A nanobody against a rolling circle replication-associated protein

The target is a rolling circle replication-associated protein from Phascolarctobacterium.

Target sequence: MYIKKSIFAGMTLEVEKTYTIKYKSKKVTKSANINPTPENMKKVNERNAAKKLRWQINTNFRSGDYHLILTYRPEERALNPEEARKDLKRFLERLRSHYKKMGLELKYVAVAEYGKVSMHFHLVVNGGILPEEINRIWGHGRVGLRVLDDSGDYIKLAAYLIKQTSKTYNDPEKAVFRKRWCSSRNLKKPEIKPEIVKADSWRETPKVPQGYMLIADSVEYGVSEITGYPYQYYRAIKISDKPKKGRREYDKNGIRHTT

Starting nanobody, numbered sequentially along the chain: QVQLQESGGGLVQAGGSLRLSCAASGSVLKIFFVGWYRQAPGKQRELVAHSGEGGPPYYADSVKGRFTISRDNAKNTVYLQMNSLKPEDTAVYYCNAYISKTSSWLELYWGQGTQVTVSS

Backbone model:
């Protein structure tokens, strides 16, 4: 027997299969050489943080949403992390008010990065707002903007954001948040389904549910750094039913047109 | 290297129509967000219309039902059709666009402006 944990996050499915003391075959043995160093624990924590952020982003954001970078002009730089936190708080309050005025509910995740000379903030926010209004609301410098692609899997974005936190999160003098990131309260949670599989072992090449495609280069085998038991991990993505960009136009009254 | 150039402005009687064009030039372009702004003498520049990725275009309340923003991505050109013009529509009209060149980060470009004058 083994445990299968399935995480459904928007267009993505992530699966981990592992044994435990209670749920294993007689031939499965625990690795004796688990010796977590402070460096190994840091890497594990960053990996787990990247997973959690990835699931949150994949569940809540889609093509057309924004990745923002808030930067400071030299004369506007916050003197310390506390002033930077106040600037971000003010920005989010004004941004939320503007979204509400436009008939939208703001969704965000926010990450603090300590750059060479000042703090930067990275946000993922739902789209539909004029970038010029976002720039005006920030007011302290430039707002860089990227539009999220139509992949439905933001693993690279989540990994990038977690890496930006490593210096600020681990340094008490530079920390802006108590956590690696903050997020709005209105985000949906990923669906997590644990199950017990009665087979002695799992397939070497995993099968994915109908309607999903295995991400072939995602398949991992290893030994759990926590339990010492073998595991298999893989990712899959829904066979797309997302509309393509530019397939539909709306007129001023919100009526769809097929192009 | 990227430039925006407006055209189609001029003098028109109240109730008349004009079509403004904004042409983007450059070797490699993808246009994401496009906007039309106007500035009357002594006033701040204001948003008139914008078109982005997803959803319907936005229009200022003062121009709803009279103005229509559109674009031709093959020509890298943005249009503003202005109907039922009023004297209060008199302004310099500017286009802007957020354009991706070689990276995924967008850069903002502004046109030079074109004068629209609506006589009573």
């Amino acid at each position: 027997m083994y445990i299968k944990k399935s995480i459904f996050a928007g267009m993505t499915l992530e699966v981990e299969k592992t044994y435990t003391i209670k749920y294993k075959s007689k031939k499965v043995t625990k690795s004796a050489n688990i010796n977590p160093t402070p460096e190994n624990m840091k890497k594990v924590n960053e990996r787990n943080a990247a997973k959690k952020l990835r699931w949150q982003i994949n569940t809540n954001f889609r093509s057309g949403d924004y990745h923002l970078i808030l930067t400071y002009r030299p004369e506007e730089r916050a003197l310390n992390p506390e002033e930077a936190r106040k600037d971000l708080k003010r920005f989010l309050e004004r941004l939320r008010s503007h979204y509400k005025k436009m008939g939208l509910e703001l969704k965000y995740v926010a990450v603090a990065e300590y750059g060479k000379v000042s703090m930067h903030f990275h946000l993922v926010v739902n789209g539909g707002i004029l970038p010029e209004e976002i720039n005006r609301i920030w007011g302290h410098g430039r707002v860089g903007l990227r539009v999220l692609d139509d992949s439905g899997d933001y693993i690279k974005l989540a990994a990038y954001l977690i890496k930006q936190t490593s210096k600020t999160y681990n340094d008490p003098e530079k920390a802006v948040f108590r956590k690696r990131w903050c997020s709005s309260r209105n985000l949906k949670k990923p669906e997590i389904k644990p199950e017990i599989v009665k087979a002695d072992s799992w397939r070497e090449t995993p099968k994915v549910p109908q309607g999903y495609m295995l991400i072939a280069d995602s398949v991992e085998y290893g030994v759990s750094e926590i339990t010492g038991y073998p595991y298999q991990y893989y990712r899959a993505i829904k066979i797309s039913d997302k509309p393509k960009k530019g397939r539909r136009e709306y007129d001023k009254n919100g009526i769809r047109h097929t192009t | 290297q990227v430039q925006l150039q407006e055209s189609g402005g001029g003098l028109v009687q109240a109730g008349g129509s004009l079509r403004l064009s904004c042409a983007a030039s450059g070797s490699v372009l993808k246009i994401f967000f496009v906007g039309w702004y106007r500035q009357a003498p002594g006033k701040q520049r204001e948003l008139v219309a914008h078109s982005g990725e997803g959803g319907p275009p936005y229009y200022a309340d003062s121009v709803k039902g009279r103005f229509t923003i559109s674009r031709d991505n093959a020509k890298n050109t943005v249009y503003l059709q202005m109907n039922s013009l009023k004297p209060e529509d008199t302004a310099v009209y500017y286009c802007n666009a957020y354009i991706s060149k070689t990276s995924s980060w967008l850069e903002l470009y502004w046109g030079q402006g074109t004068q629209v004058t609506v006589s009573s």

All structures and all effects of sequence changes described here are inferred from computed predictions rather than measured.

1. The first variant swaps proline 56 to tryptophan in the binder's CDR2, and predicted affinity declines from that of the starting sequence. Pro56 has no steady contact with the target, and with tryptophan there the complex cannot be placed reliably. Trading a rigid proline for a bulky indole may disturb the loop, but the contacts offer no explanation. The starting sequence remains the parent.

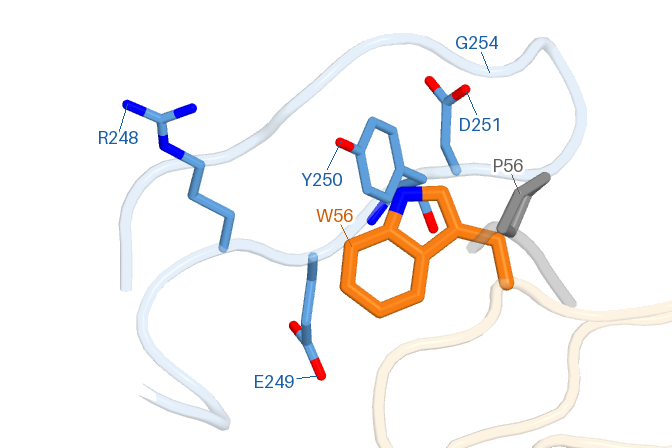
Proline 56 to tryptophan, overlaid on the parent pose near target Arg248, Tyr250 and Gly254, with the old side chain gray, the new one orange and target residues blue. Only one of the repeated predictions is pictured each time, with dashes for its possible hydrogen bonds; the text goes by what most predictions agree on, which may be fewer bonds.

2. Here we swap proline 57 to arginine in CDR2, with serine 104 to aspartate and leucine 108 to tyrosine in CDR3. The predicted consequence is weaker binding. Of the original residues, only Ser104 engages the target, through a hydrogen bond to Arg146. An aspartate might seem a natural partner for that arginine, but the variant has no trustworthy pose in which to check. Any of the swaps could be responsible, and none is kept.

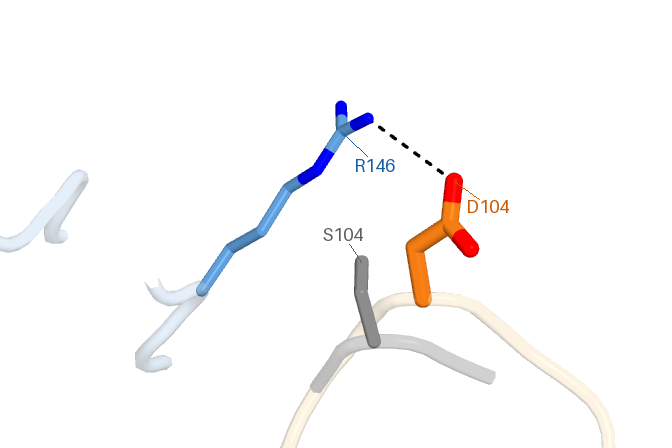
Serine 104 to aspartate, beside target Arg146.

3. This variant takes glycine 52 to isoleucine and proline 56 to tryptophan in CDR2, and leucine 108 to alanine in CDR3. The expected effect on affinity is beneficial. None of these positions had a steady contact before. Now Ile52 grazes target Tyr66 and Ala108 grazes target Glu132, while Trp56 still holds on to nothing. The binder also shifts, so that its Tyr98 hydrogen-bonds to target Asn135 and its framework Trp110 rests against Glu132. The gain may come from this reseating more than from the new side chains themselves. We cannot divide the credit, though the tryptophan that was unfavorable alone is tolerated in this company. All three swaps enter the parent sequence.

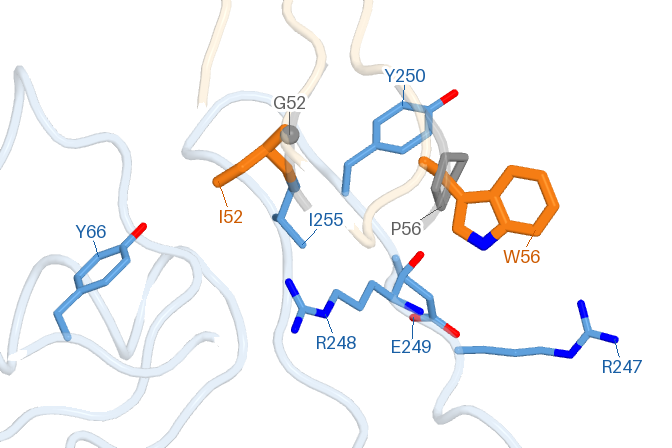
Proline 56 to tryptophan and glycine 52 to isoleucine, with the old binder overlaid on the new pose near target Tyr66, Arg248 and Tyr250.

4. After a swap of tyrosine 98 to valine in CDR3, the binder is predicted to lose a great deal of affinity. In the parent, Tyr98 lies against target Pro131 and Glu132 at the start of a helix, and hydrogen-bonds to Glu132 and Asn135. Valine has neither the reach of the ring nor its hydroxyl, and no dependable pose emerges. This looks like the removal of an anchor, so the tyrosine stays.

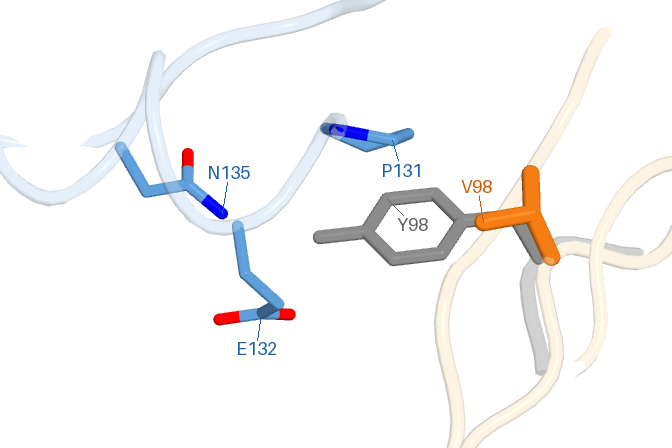
Tyrosine 98 to valine, overlaid on the parent pose with target Pro131, Glu132 and Asn135.

5. With proline 57 to methionine in CDR2, computed affinity is about level with the parent sequence. The proline has no steady partner, and the methionine only brushes target Asp251, Gly254 and Ile255, near the C-terminus. As the pose shifts, binder Phe33 picks up target Leu145, while binder Tyr98 loses its hydrogen bond to Asn135. These changes may simply offset each other, and the swap is not carried forward.

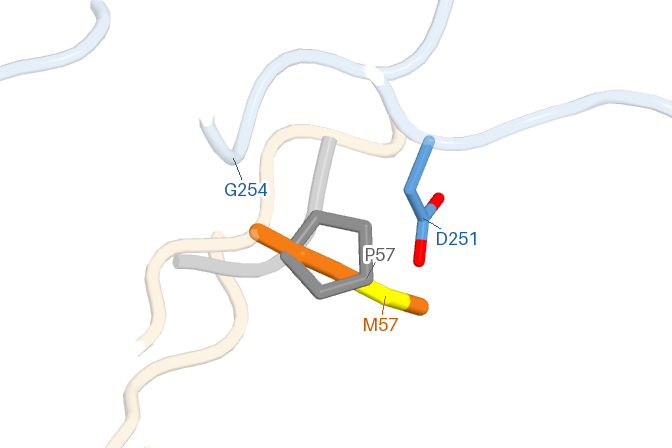
Proline 57 to methionine, with the old binder overlaid on the new pose near target Asp251 and Gly254.

6. Next door we swap tyrosine 58 to arginine, and binding is predicted to be essentially preserved. Neither side chain holds a steady contact with the target. A position that trades an aromatic ring for a positive charge this easily is probably contributing little in this pose. The parent sequence is unchanged.

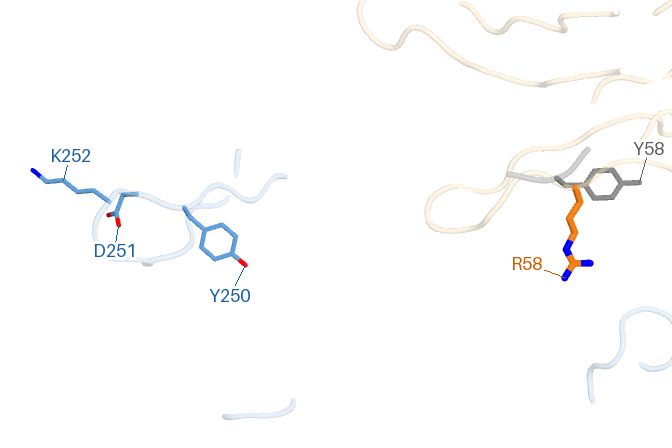
Tyrosine 58 to arginine, near target Tyr250, Asp251 and Lys252.

7. This variant pairs tyrosine 58 to isoleucine in CDR2 with glutamate 107 to tyrosine in CDR3. The modelled effect on affinity is strongly beneficial. Neither old residue had a steady contact. Ile58 only skims target Leu130 and Gly254, but Tyr107 lies along Arg142, Val143 and Gly144 of a target strand. Glycine leaves a flat surface that suits a ring, and the neighboring binder residues Trp105 and Leu106 have engaged this strand from the start.

The pose shifts too. Binder Phe33 reaches target Leu145, and binder Asn96 and Tyr98 gain hydrogen bonds to target Glu132 and the Pro131 backbone, respectively. Tyr107 is the more obvious candidate for the gain, but the swaps are not tested apart. Both join the parent sequence.

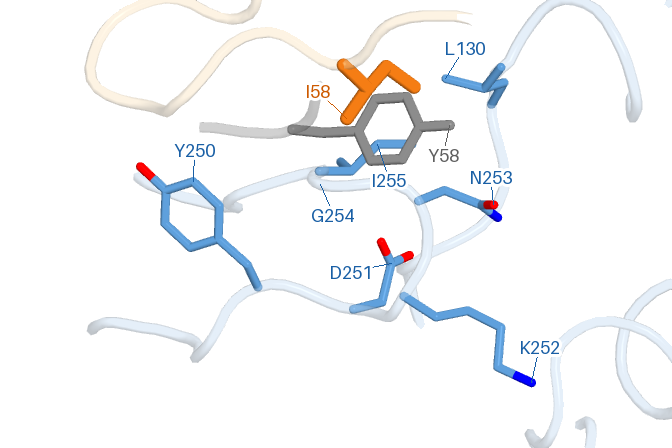
Tyrosine 58 to isoleucine, near target Leu130, Tyr250 and Gly254.

8. After phenylalanine 33 to alanine in CDR1, the binder is expected to gain affinity over the parent sequence. Phe33 sat in a hydrophobic patch made of target Tyr66, Pro131, Leu145 and Val147, and the alanine keeps only Pro131. The patch is not left bare, however, because binder Phe32, already on Val147, now covers Tyr66, Pro131 and Leu145 as well. My reading is that the adjacent rings competed for this surface, and that Phe32 fits better with its neighbor trimmed. The gain comes even though binder Tyr98 gives up its hydrogen bonds to Pro131 and Glu132. Ala33 is carried forward.

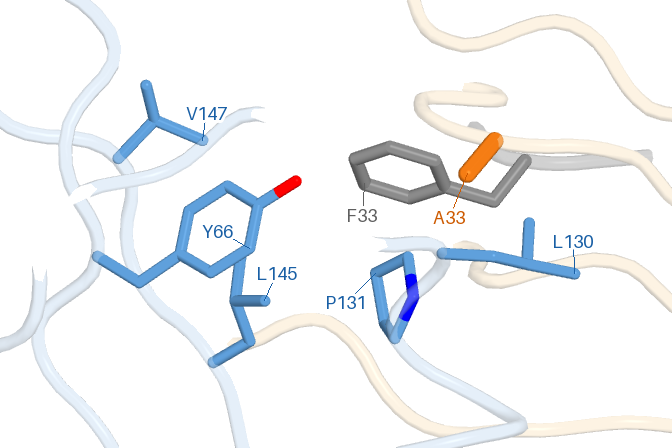
Phenylalanine 33 to alanine, with target Tyr66, Pro131, Leu145 and Val147.

9. We now swap phenylalanine 32 to tyrosine in CDR1, and predicted affinity falls below the parent's. The ring still meets target Tyr66, Leu145 and Val147, but comes off Pro131. Binder Ile52, which in the parent lies on the target loop from Gly128 to Leu130, loses Gly128 and Ile129. Binder Tyr98 trades a hydrogen bond to the Val143 backbone for one to the Pro131 backbone, and Trp105 adds target Leu68 and His122 without making up the loss. The extra hydroxyl probably fits poorly in this largely nonpolar site, so Phe32 stays.

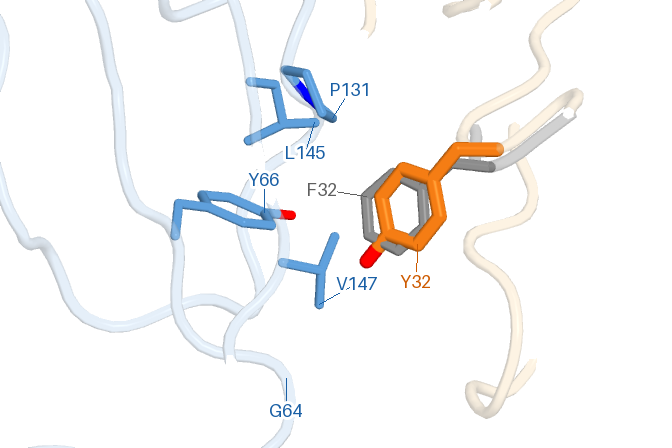
Phenylalanine 32 to tyrosine, with target Tyr66, Pro131, Leu145 and Val147.

10. At the same position, phenylalanine 32 to leucine is predicted to weaken binding greatly. Leucine keeps only target Val147, letting go of Tyr66, Pro131 and Leu145. The losses spread to binder Ile52, which leaves Gly128, and to the framework, where Tyr37 loses its hydrogen bond to target Glu133 and Leu47 comes off target Leu130. Being hydrophobic is apparently not enough. Taken with the tyrosine result, this suggests the patch needs a broad, flat ring without a polar tip, and the parent keeps its phenylalanine.

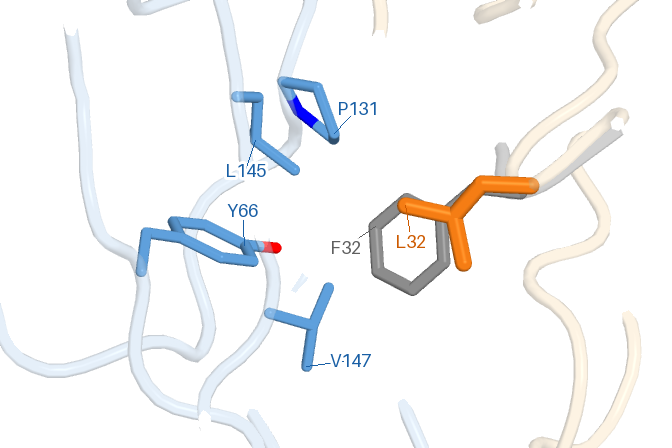
Phenylalanine 32 to leucine, with target Tyr66, Pro131, Leu145 and Val147.

11. This variant swaps isoleucine 52 to leucine and tryptophan 56 to phenylalanine, both in CDR2. The expected effect on affinity is detrimental. Leu52 retains target Gly128 and Leu130 but exchanges Ile129 for Ile255. Phe56, unlike the tryptophan, finds steady partners, lying against target Tyr250 and forming a main-chain hydrogen bond with Gly254. These new contacts near the target's C-terminus bring no net benefit, although we cannot tell from this variant which swap carries the cost. Neither is kept.

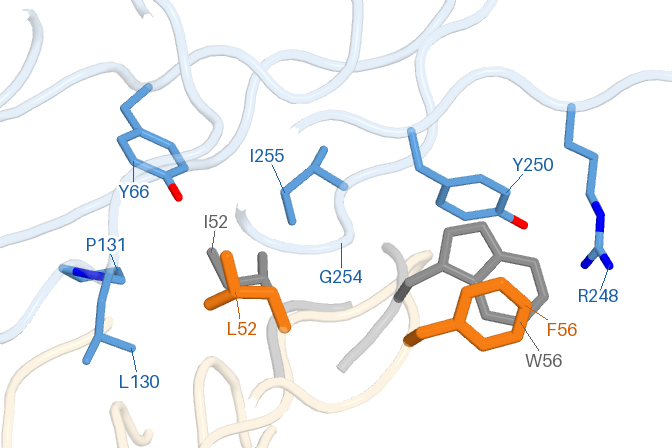
Isoleucine 52 to leucine and tryptophan 56 to phenylalanine, with target Leu130, Tyr250, Gly254 and Ile255.

12. After tyrosine 98 to proline and tyrosine 107 to asparagine in CDR3, the binder is predicted to fall far below the parent sequence in affinity. Tyr98 had spanned target Pro131, Glu132 and Leu145 while hydrogen-bonding to the Val143 backbone, and Tyr107 had covered Arg142 through Gly144. Neither replacement offers a comparable surface, and proline may also distort the base of the loop. The model finds no convincing pose. The result agrees with the earlier cost of replacing Tyr98, but cannot establish what Tyr107 contributes alone. Both tyrosines remain.

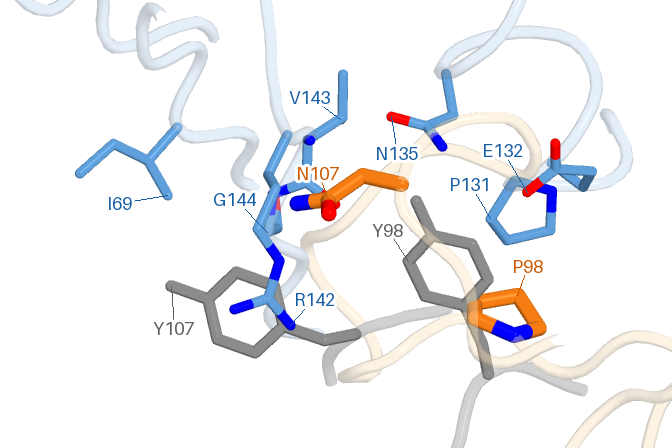
Tyrosine 98 to proline and tyrosine 107 to asparagine, overlaid on the parent pose with target Pro131, Glu132 and Arg142 through Gly144.

13. Here we combine isoleucine 58 to valine in CDR2 with tyrosine 98 to arginine and tyrosine 107 to aspartate in CDR3. Computed affinity declines steeply. Arg98 stays on target Pro131 and forms a salt bridge with Glu132, but gives up Leu145 and the Val143 backbone. Asp107 makes no steady contact, even with Arg142, where the tyrosine used to lie. The pose shifts: Val58 meets target Met102, where Ile58 had no steady partner, and binder Tyr37 takes up Leu130 as Ile52 leaves it. The swaps cannot be separated, but pairing charges seems a poor substitute for aromatic cover of the strand. The parent sequence stands.

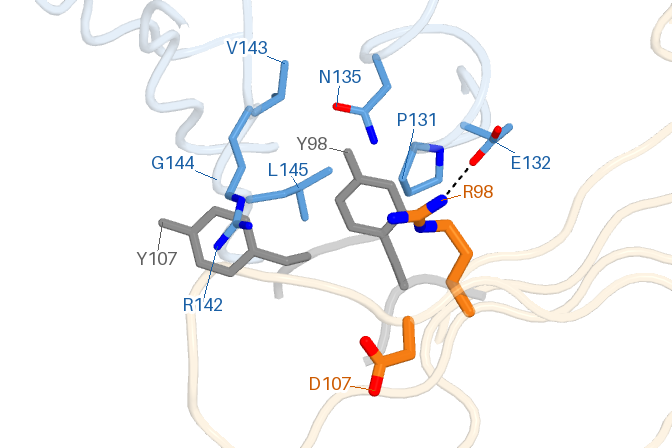
Tyrosine 98 to arginine and tyrosine 107 to aspartate, with target Pro131, Glu132 and Arg142 through Leu145.

14. Taken on its own, isoleucine 52 to leucine is predicted to weaken binding. The leucine touches target Gly128 and Pro131 but loses Ile129 and Leu130. Binder Tyr37 and Asn96 lose their hydrogen bonds to target Glu133 and Glu132, and Tyr98 again switches from the Val143 backbone to that of Pro131. Since leucine and isoleucine are isomers, the difference is presumably one of shape, with branching close to the backbone suiting this target loop. Both Leu52 variants lose Ile129, and this swap could account for the decline in variant 11 without implicating Phe56. Ile52 stays.

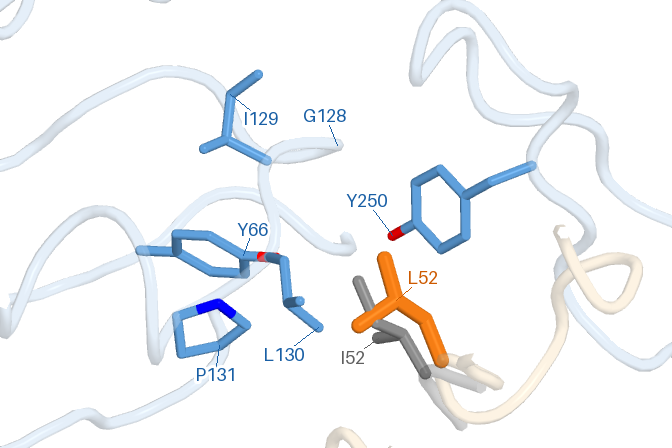
Isoleucine 52 to leucine, with target Tyr66 and Gly128 through Pro131.

15. This variant swaps phenylalanine 32 to arginine and alanine 33 to leucine in CDR1, and isoleucine 52 to proline in CDR2. The expected effect on affinity is severely detrimental. In the parent these residues cover the target's hydrophobic patch and the loop from Gly128 to Leu130, and the variant cannot be placed with any confidence. A charge in the patch, renewed bulk at position 33 and a proline in CDR2 are all plausible causes, and none can be singled out. The swaps are dropped.

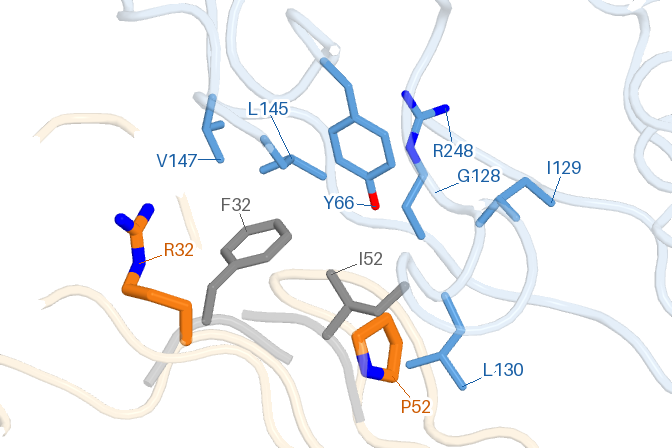
Isoleucine 52 to proline and phenylalanine 32 to arginine, overlaid on the parent pose with target Tyr66, Gly128 through Leu130, Leu145 and Val147.

The best design overall is variant 8, which has a confidently modelled interface and is predicted to bind far better than the starting nanobody. It carries Ala33, Ile52, Trp56, Ile58, Tyr107 and Ala108.

Final sequence: QVQLQESGGGLVQAGGSLRLSCAASGSVLKIFAVGWYRQAPGKQRELVAHSIEGGWPIYADSVKGRFTISRDNAKNTVYLQMNSLKPEDTAVYYCNAYISKTSSWLYAYWGQGTQVTVSS

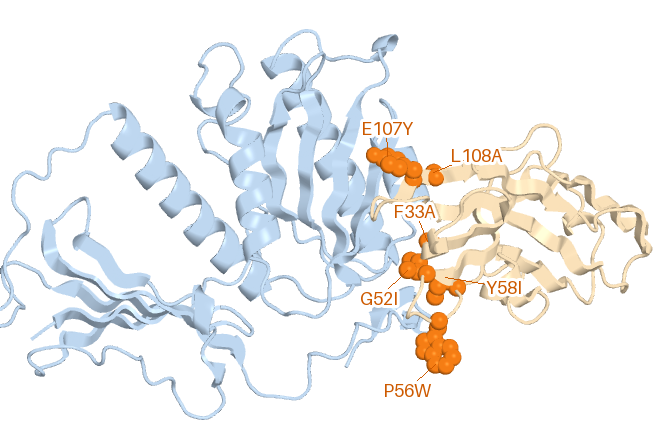
The whole final complex, with the target pale blue, the binder pale orange and the side chains that differ from the start shown as orange spheres.

For this target, the predictions favor well-fitted aromatic cover of the strand from Arg142 to Val147 and of the neighboring stretch from Gly128 to Glu133. The patch formed by target Tyr66, Pro131, Leu145 and Val147 prefers phenylalanine at binder position 32, with a small residue at 33 to give it room. The target loop prefers isoleucine to leucine at binder position 52. Tyrosine at binder position 98 links the helix to the strand, and tyrosine at 107 covers Arg142 through Gly144, though its contribution is never isolated.

Binder Ser104, Trp105 and Leu106 hold the strand in both the starting and final models, with a hydrogen bond to Arg146, broad indole packing and a main-chain hydrogen bond to Leu145. Binder Tyr37, Asn96 and Trp110 meet target Glu132 and Glu133, while Leu47 and His50 rest on Leu130. These look worth keeping on the evidence of their contacts, since none is swapped alone.

The predictions argue against a hydroxyl or a smaller aliphatic side chain at position 32, against removing the ring at 98, and against trading the tyrosines at 98 and 107 together for charged residues. Binder positions 57 and 58 appear more permissive, and reaching from CDR2 toward the target's C-terminus shows no clear predicted benefit.